Biochemist: The target is a thioesterase from Labrys, possibly just one domain of it: MHLLDETVRPEWIDYNGHLYDGYYAVIFAKAVDEFLPRVGLTPAVRETTRHTIYTMETHVRFLWEVKLGTPVSVTCQVLDLDAKRVRIFLSMYDKVRNLVVATSEQLLMSIDQTDQPHAASWLPQSAAILEALLKEHANLPTPKDAGRSIAIKR

The starting design is a 68-residue minibinder: LSKEVFEEIRNGFERILKEAKSEEEFKELQGAFFSRMMAKYNNDEEVRDHLINMQQYFDGEFRELLAQ

Folding the sequences together gives this model.
């Protein structure tokens, strides 16, 4: 599932001429912003219902360096779903070199903001879309790094 | 995506994992294979999604081999 096309901007570059690790996270965050309308949480729906998505956890892996002006895209695989949560796996792909340059596994939470923000069940439309995506994306292999902890493997 | 195309993608990355002798060669071979598959299948988006998924899988395998 394609979410975002982006070009690496000058303000994102470190003193080595490479995309700064913090700005990988910015690109992934922009991709999650595109995920919301794709699961029925358009700006209008969020405003009307006061429902949104919060990112609860991320696990980023940095695979390859990325240079200024590189056209990248972010794709999404839905891995797991329950009444209030979705686990997604994002891949950042360099469109010139045809390389996956970073990944981000994320735990996202359905949030009702009507009063104090709290975890809430998906809106019915969002639940239906997420269930369909989970079934469709099950045709892809589970990412090797999904569910992986940060560790030194011995 | 057909079983034949899925296996073609997997087998291509498996060959690269076995043949690459450096991190730079691994990167070059993966990019070249990906480009050939996209050209062969006329930039089919389902093929691209499987290539992306499979590349990150085998990148993890390669990095584990380097750590040994």

Structural biologist: Every structure and binding outcome here is a computed prediction, not a measurement.

Biochemist: Take N53Y. Binder N53 hydrogen-bonds to target Q77 and the backbone of P141, and rests against that proline. Should it bind better or worse than the starting design, our template?

Structural biologist: Worse; predicted binding drops. The variant has no reliable placement on the target. Tyrosine may be too bulky here.

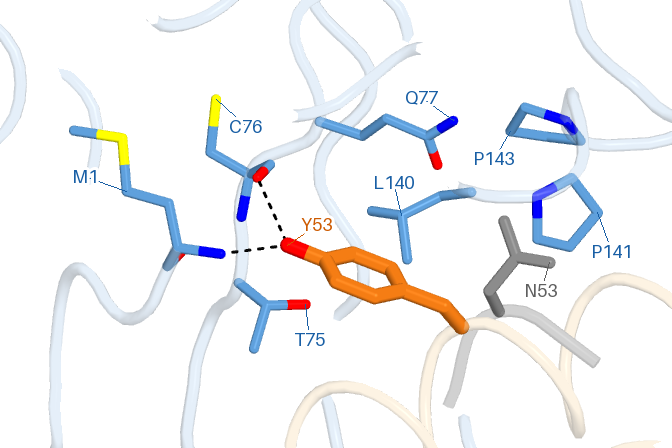
N53Y near target Q77 and P141, with the old side chain gray, the new one orange and target residues blue. Here and below, any dashes link polar atoms that lie close in one sampled model; the text follows the consensus of the predictions, so the two can differ.

Biochemist: Binder R48 only grazes target Y93. How does R48F look?

Structural biologist: Promising: predicted binding improves, so this becomes the template. Phenylalanine packs against Y93, probably suiting that aromatic surface better than a flexible, charged arginine.

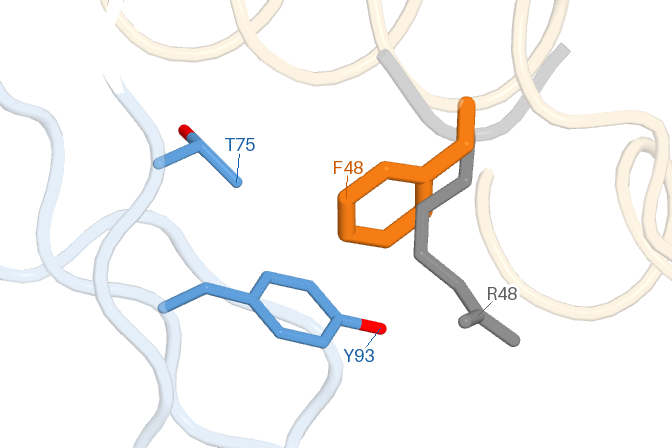
R48F beside target T75 and Y93.

Biochemist: Binder D59 lies against target W64. Is D59T predicted to be stronger or weaker?

Structural biologist: Much stronger, and it carries forward. Threonine touches both target L63 and W64. It likely helps to replace a charge with a partly nonpolar group on this hydrophobic patch.

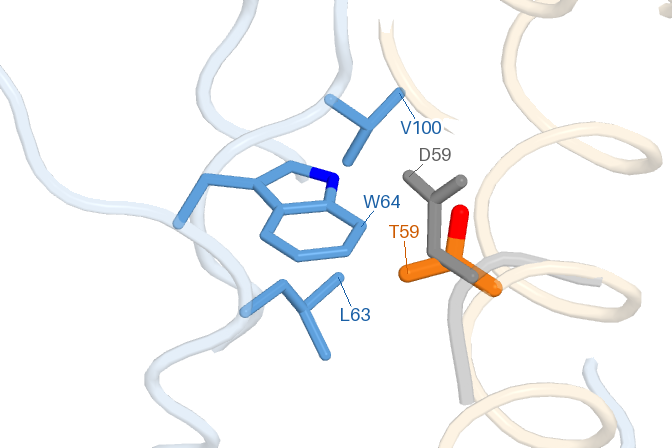
D59T with target L63, W64 and V100.

Biochemist: Binder Q55 hydrogen-bonds to the backbone of target N98 and V100 and packs against L99 and V100; binder G60 has no stable contact. Is Q55Y+G60A tolerated?

Structural biologist: No, predicted affinity falls sharply, and no convincing bound arrangement emerges. Losing glutamine's hydrogen bonds is a plausible cause, though the edits aren't separated.

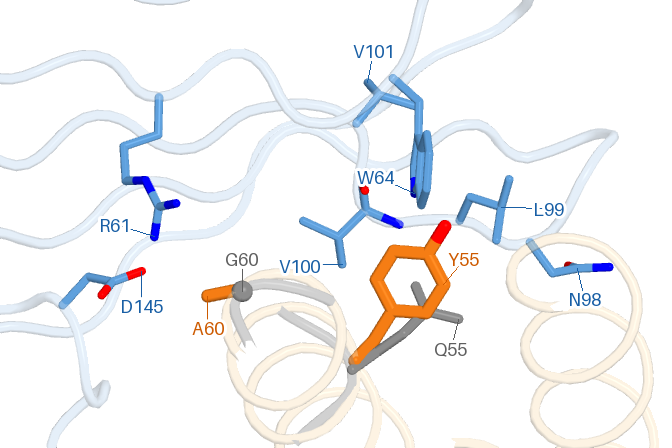
Q55Y+G60A laid onto the template's pose, near target R61, N98 and V100.

Biochemist: Binder Q30 brushes target N98 and L99, and binder F48 sits on target Y93. Does Q30S+F48M compromise binding?

Structural biologist: Yes, in the prediction, so the template stands. Serine skims only L99, while methionine still meets Y93. A flat ring may fit there better, but either edit could be responsible.

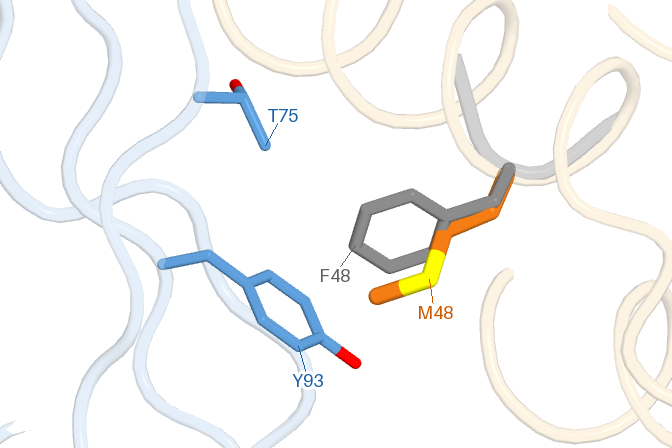
F48M beside target T75 and Y93.

Biochemist: Binder D49 touches target L140. Any penalty from D49L?

Structural biologist: None predicted, and no bonus, so we keep aspartate. Leucine adds contact with target T75, but binder E61 and E64 lose their salt bridges to target K144. These changes may cancel.

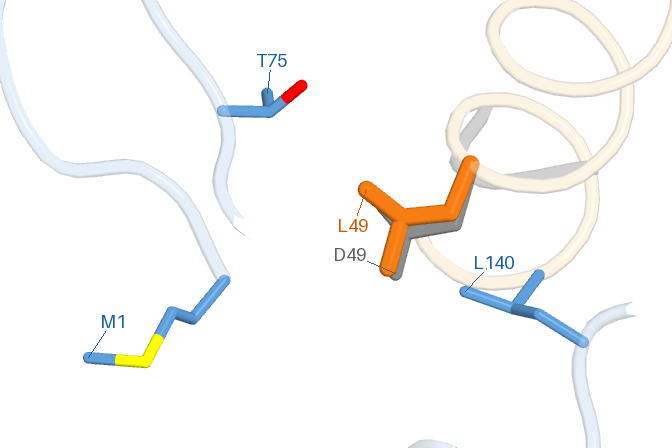
D49L near target T75 and L140.

Biochemist: Binder Q56 packs against target V100 and P143, while G60 still lacks a steady partner. Would you expect Q56E+G60V to bind better or worse?

Structural biologist: Better in the model, making it the new template. Glutamate contacts target F89, P143 and K144 and hydrogen-bonds to the backbone of K144 and D145, despite D145's nearby negative charge. Valine also rests on K144 and D145. Either or both could help by securing this loop.

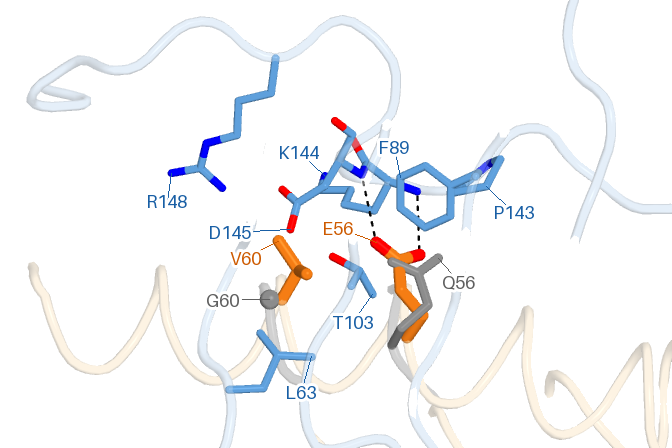
Q56E+G60V with target F89, P143, K144 and D145.

Biochemist: Binder K27 lies on target W64 and L99 and forms a salt bridge with E65, close to the positive R97. How does K27Q look?

Structural biologist: Unremarkable, with predicted binding about the same; lysine stays. Glutamine preserves the packing and hydrogen-bonds to R97, perhaps offsetting the lost salt bridge.

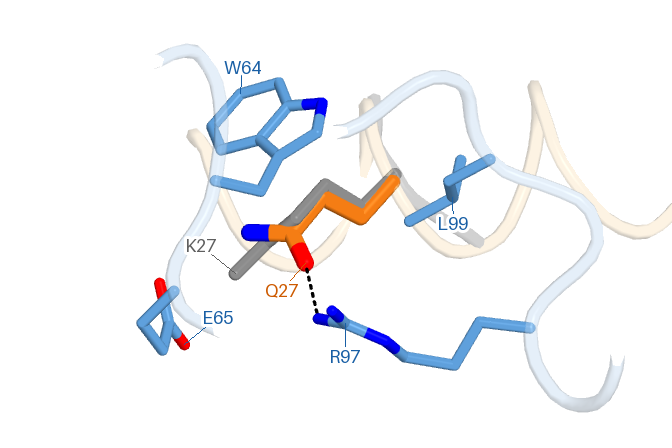
K27Q among target W64, E65, R97 and L99.

Biochemist: Now Q55K alone, at the glutamine bonded to the target's N98 and V100 backbone. Stronger or weaker?

Structural biologist: Far weaker, as predicted. Lysine touches target Y93, N98 and V100 and retains the N98 hydrogen bond, but loses the one to V100 and the L99 contact. Glutamine's amide can both donate and accept hydrogen bonds, whereas lysine only donates, which may explain the cost.

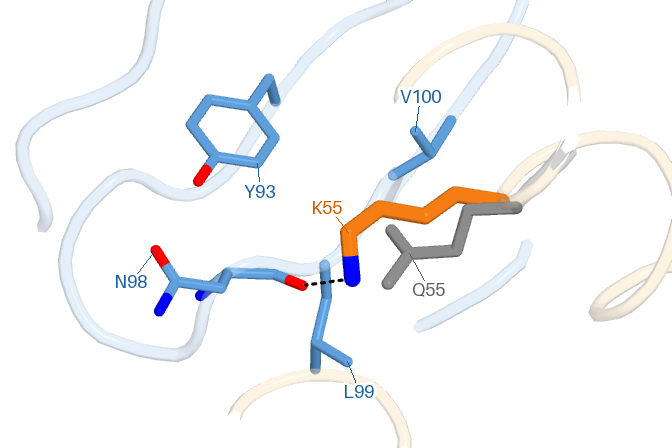
Q55K with target Y93, N98, L99 and V100.

Biochemist: Binder E56 holds the backbone of target K144 and D145. Is E56R tolerated without loss of affinity?

Structural biologist: No, modelled affinity drops. Arginine hydrogen-bonds to target S91 and packs against F89, V100, T103 and P143, but releases that backbone. Accepting hydrogen bonds from the loop seems more valuable than avoiding D145's charge.

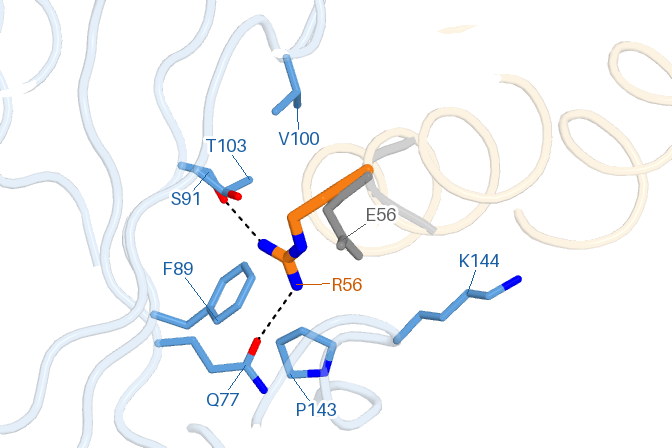
E56R near target F89, S91, T103 and K144.

Biochemist: Binder H50 hydrogen-bonds to target N139's backbone and touches L140; Q55 has its backbone bonds to N98 and V100. Does H50M+Q55I compromise binding?

Structural biologist: Yes, severely, by prediction. Methionine lies against target L140 and P141, isoleucine against V100, and neither keeps its predecessor's hydrogen bonds. Given Q55K, I suspect position 55, though H50M may contribute.

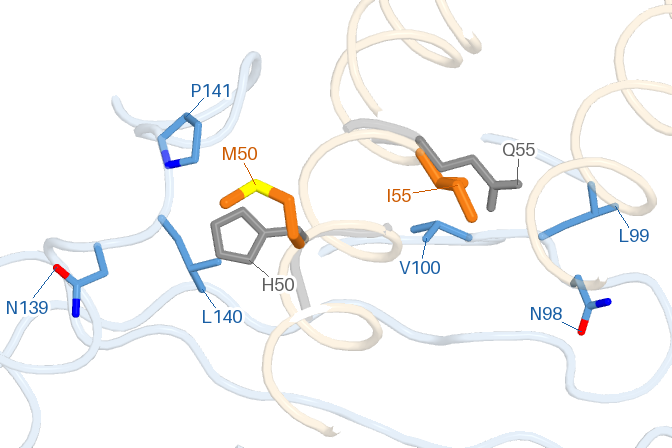
H50M+Q55I with target N98, V100, N139 and L140.

Biochemist: Binder E23 touches target W64, and binder V60 touches target K144 and D145. Any penalty from E23K+V60I?

Structural biologist: No predicted penalty or gain, so the template is unchanged. Lysine finds no lasting partner, and isoleucine keeps valine's contacts. Binder E56 loses some loop contacts, and the interface doesn't reveal why that costs so little.

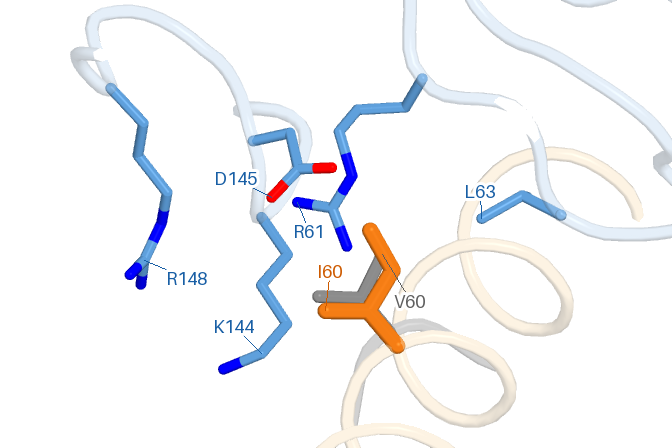
V60I near target R61, K144 and D145.

Biochemist: Binder M54 scarcely reaches target P141. Is M54I expected to bind better or worse?

Structural biologist: Neither; it computes as about equal, and methionine remains. Isoleucine makes no consistent target contact, so there was probably little to lose.

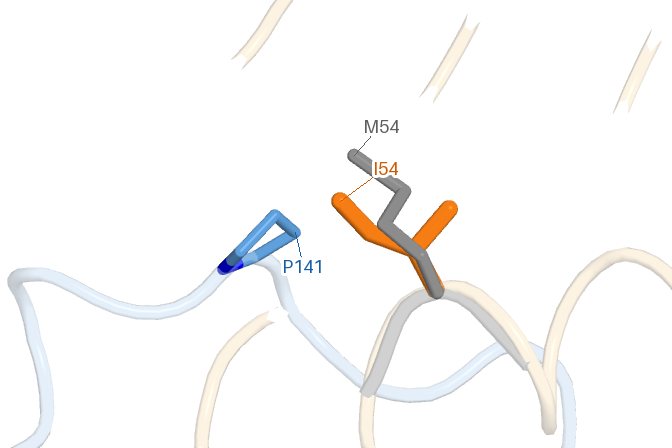
M54I near target P141.

Biochemist: Binder K27 has its contacts with target W64, L99 and E65, and binder D49 meets target L140. How does K27G+D49K look?

Structural biologist: Poor; predicted binding deteriorates. The new lysine keeps L140 and pairs with target E136, but glycine hardly reaches W64 or L99. Since glutamine preserved that packing without penalty, its loss is a reasonable suspect. Glycine can also destabilize helices, though D49K isn't excluded.

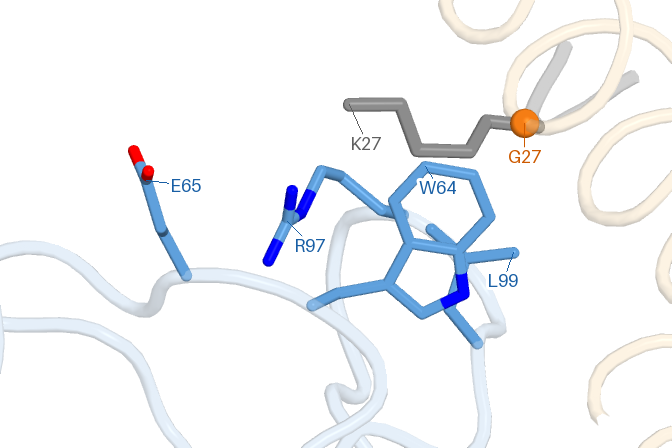
K27G near target W64, E65, R97 and L99.

Biochemist: Binder N53 touches target P141 and bonds to its backbone. Binder R63 bonds to the backbone of target F62 and L63 and lies against L63 and W64. Is N53P+R63L stronger or weaker?

Structural biologist: Stronger in the prediction, and it becomes the template. Those hydrogen bonds go, but proline sits against target P141 and leucine against target L63 and W64. Binder H50 and M54 also settle onto P141. Compact nonpolar packing may outweigh the lost bonds, though neither edit earns individual credit.

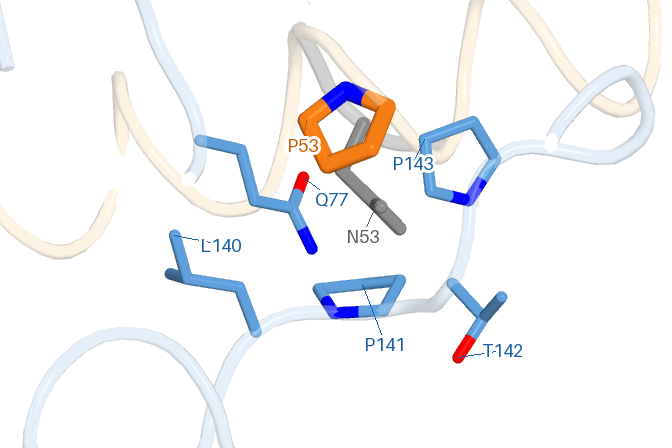
N53P beside target L140, P141 and P143.

Biochemist: Binder E56 grips the target's K144 and D145 backbone, and binder E64 forms a salt bridge with target R148. Is E56W+E64Y tolerated?

Structural biologist: No, predicted affinity drops steeply. Tryptophan contacts target F89, V100, T103, P143 and D145 without the backbone bonds, while tyrosine trades the salt bridge for a hydrogen bond and packing with R148. The lost loop bonds echo E56R, but both edits may hurt.

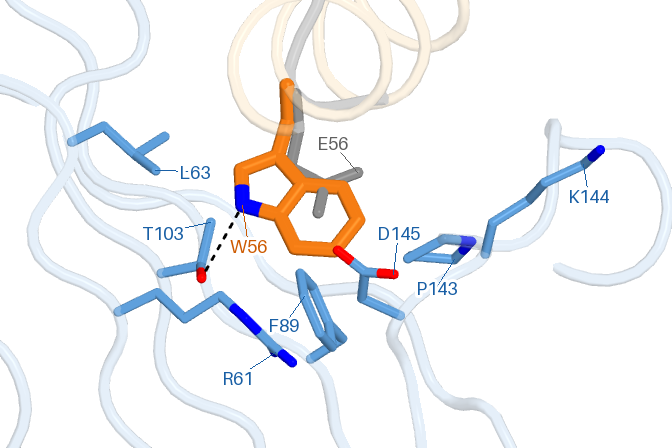
E56W near target F89, T103, P143 and D145.

Biochemist: Which design is best overall?

Structural biologist: The one carrying R48F+N53P+Q56E+D59T+G60V+R63L, predicted to bind far better than the start, with a confidently modelled interface: LSKEVFEEIRNGFERILKEAKSEEEFKELQGAFFSRMMAKYNNDEEVFDHLIPMQEYFTVEFLELLAQ

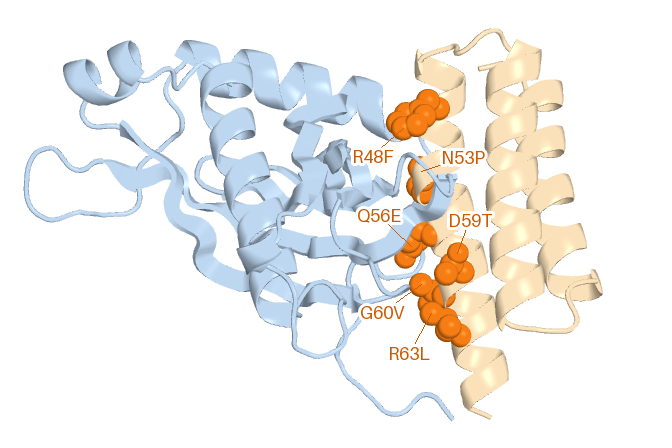
The final complex, with the target pale blue, the binder pale orange and changed side chains as orange spheres.

Biochemist: What does this target want from a binder?

Structural biologist: The predictions favor a third helix that combines backbone hydrogen bonds with nonpolar packing. Keep binder Q55 for the target's N98 and V100 backbone, and E56 for its K144 and D145 backbone. Use phenylalanine at binder position 48 against target Y93, and threonine at 59 against target L63 and W64.

With evidence only from paired edits, they also favor proline at 53, valine or isoleucine at 60 and leucine at 63. Position 27 seems to need a side chain long enough to reach target W64 and L99, such as lysine or glutamine.

Avoid tyrosine at 53, aspartate at 59, and replacements at 55 or 56 that sacrifice backbone hydrogen bonds, even when they offer new packing.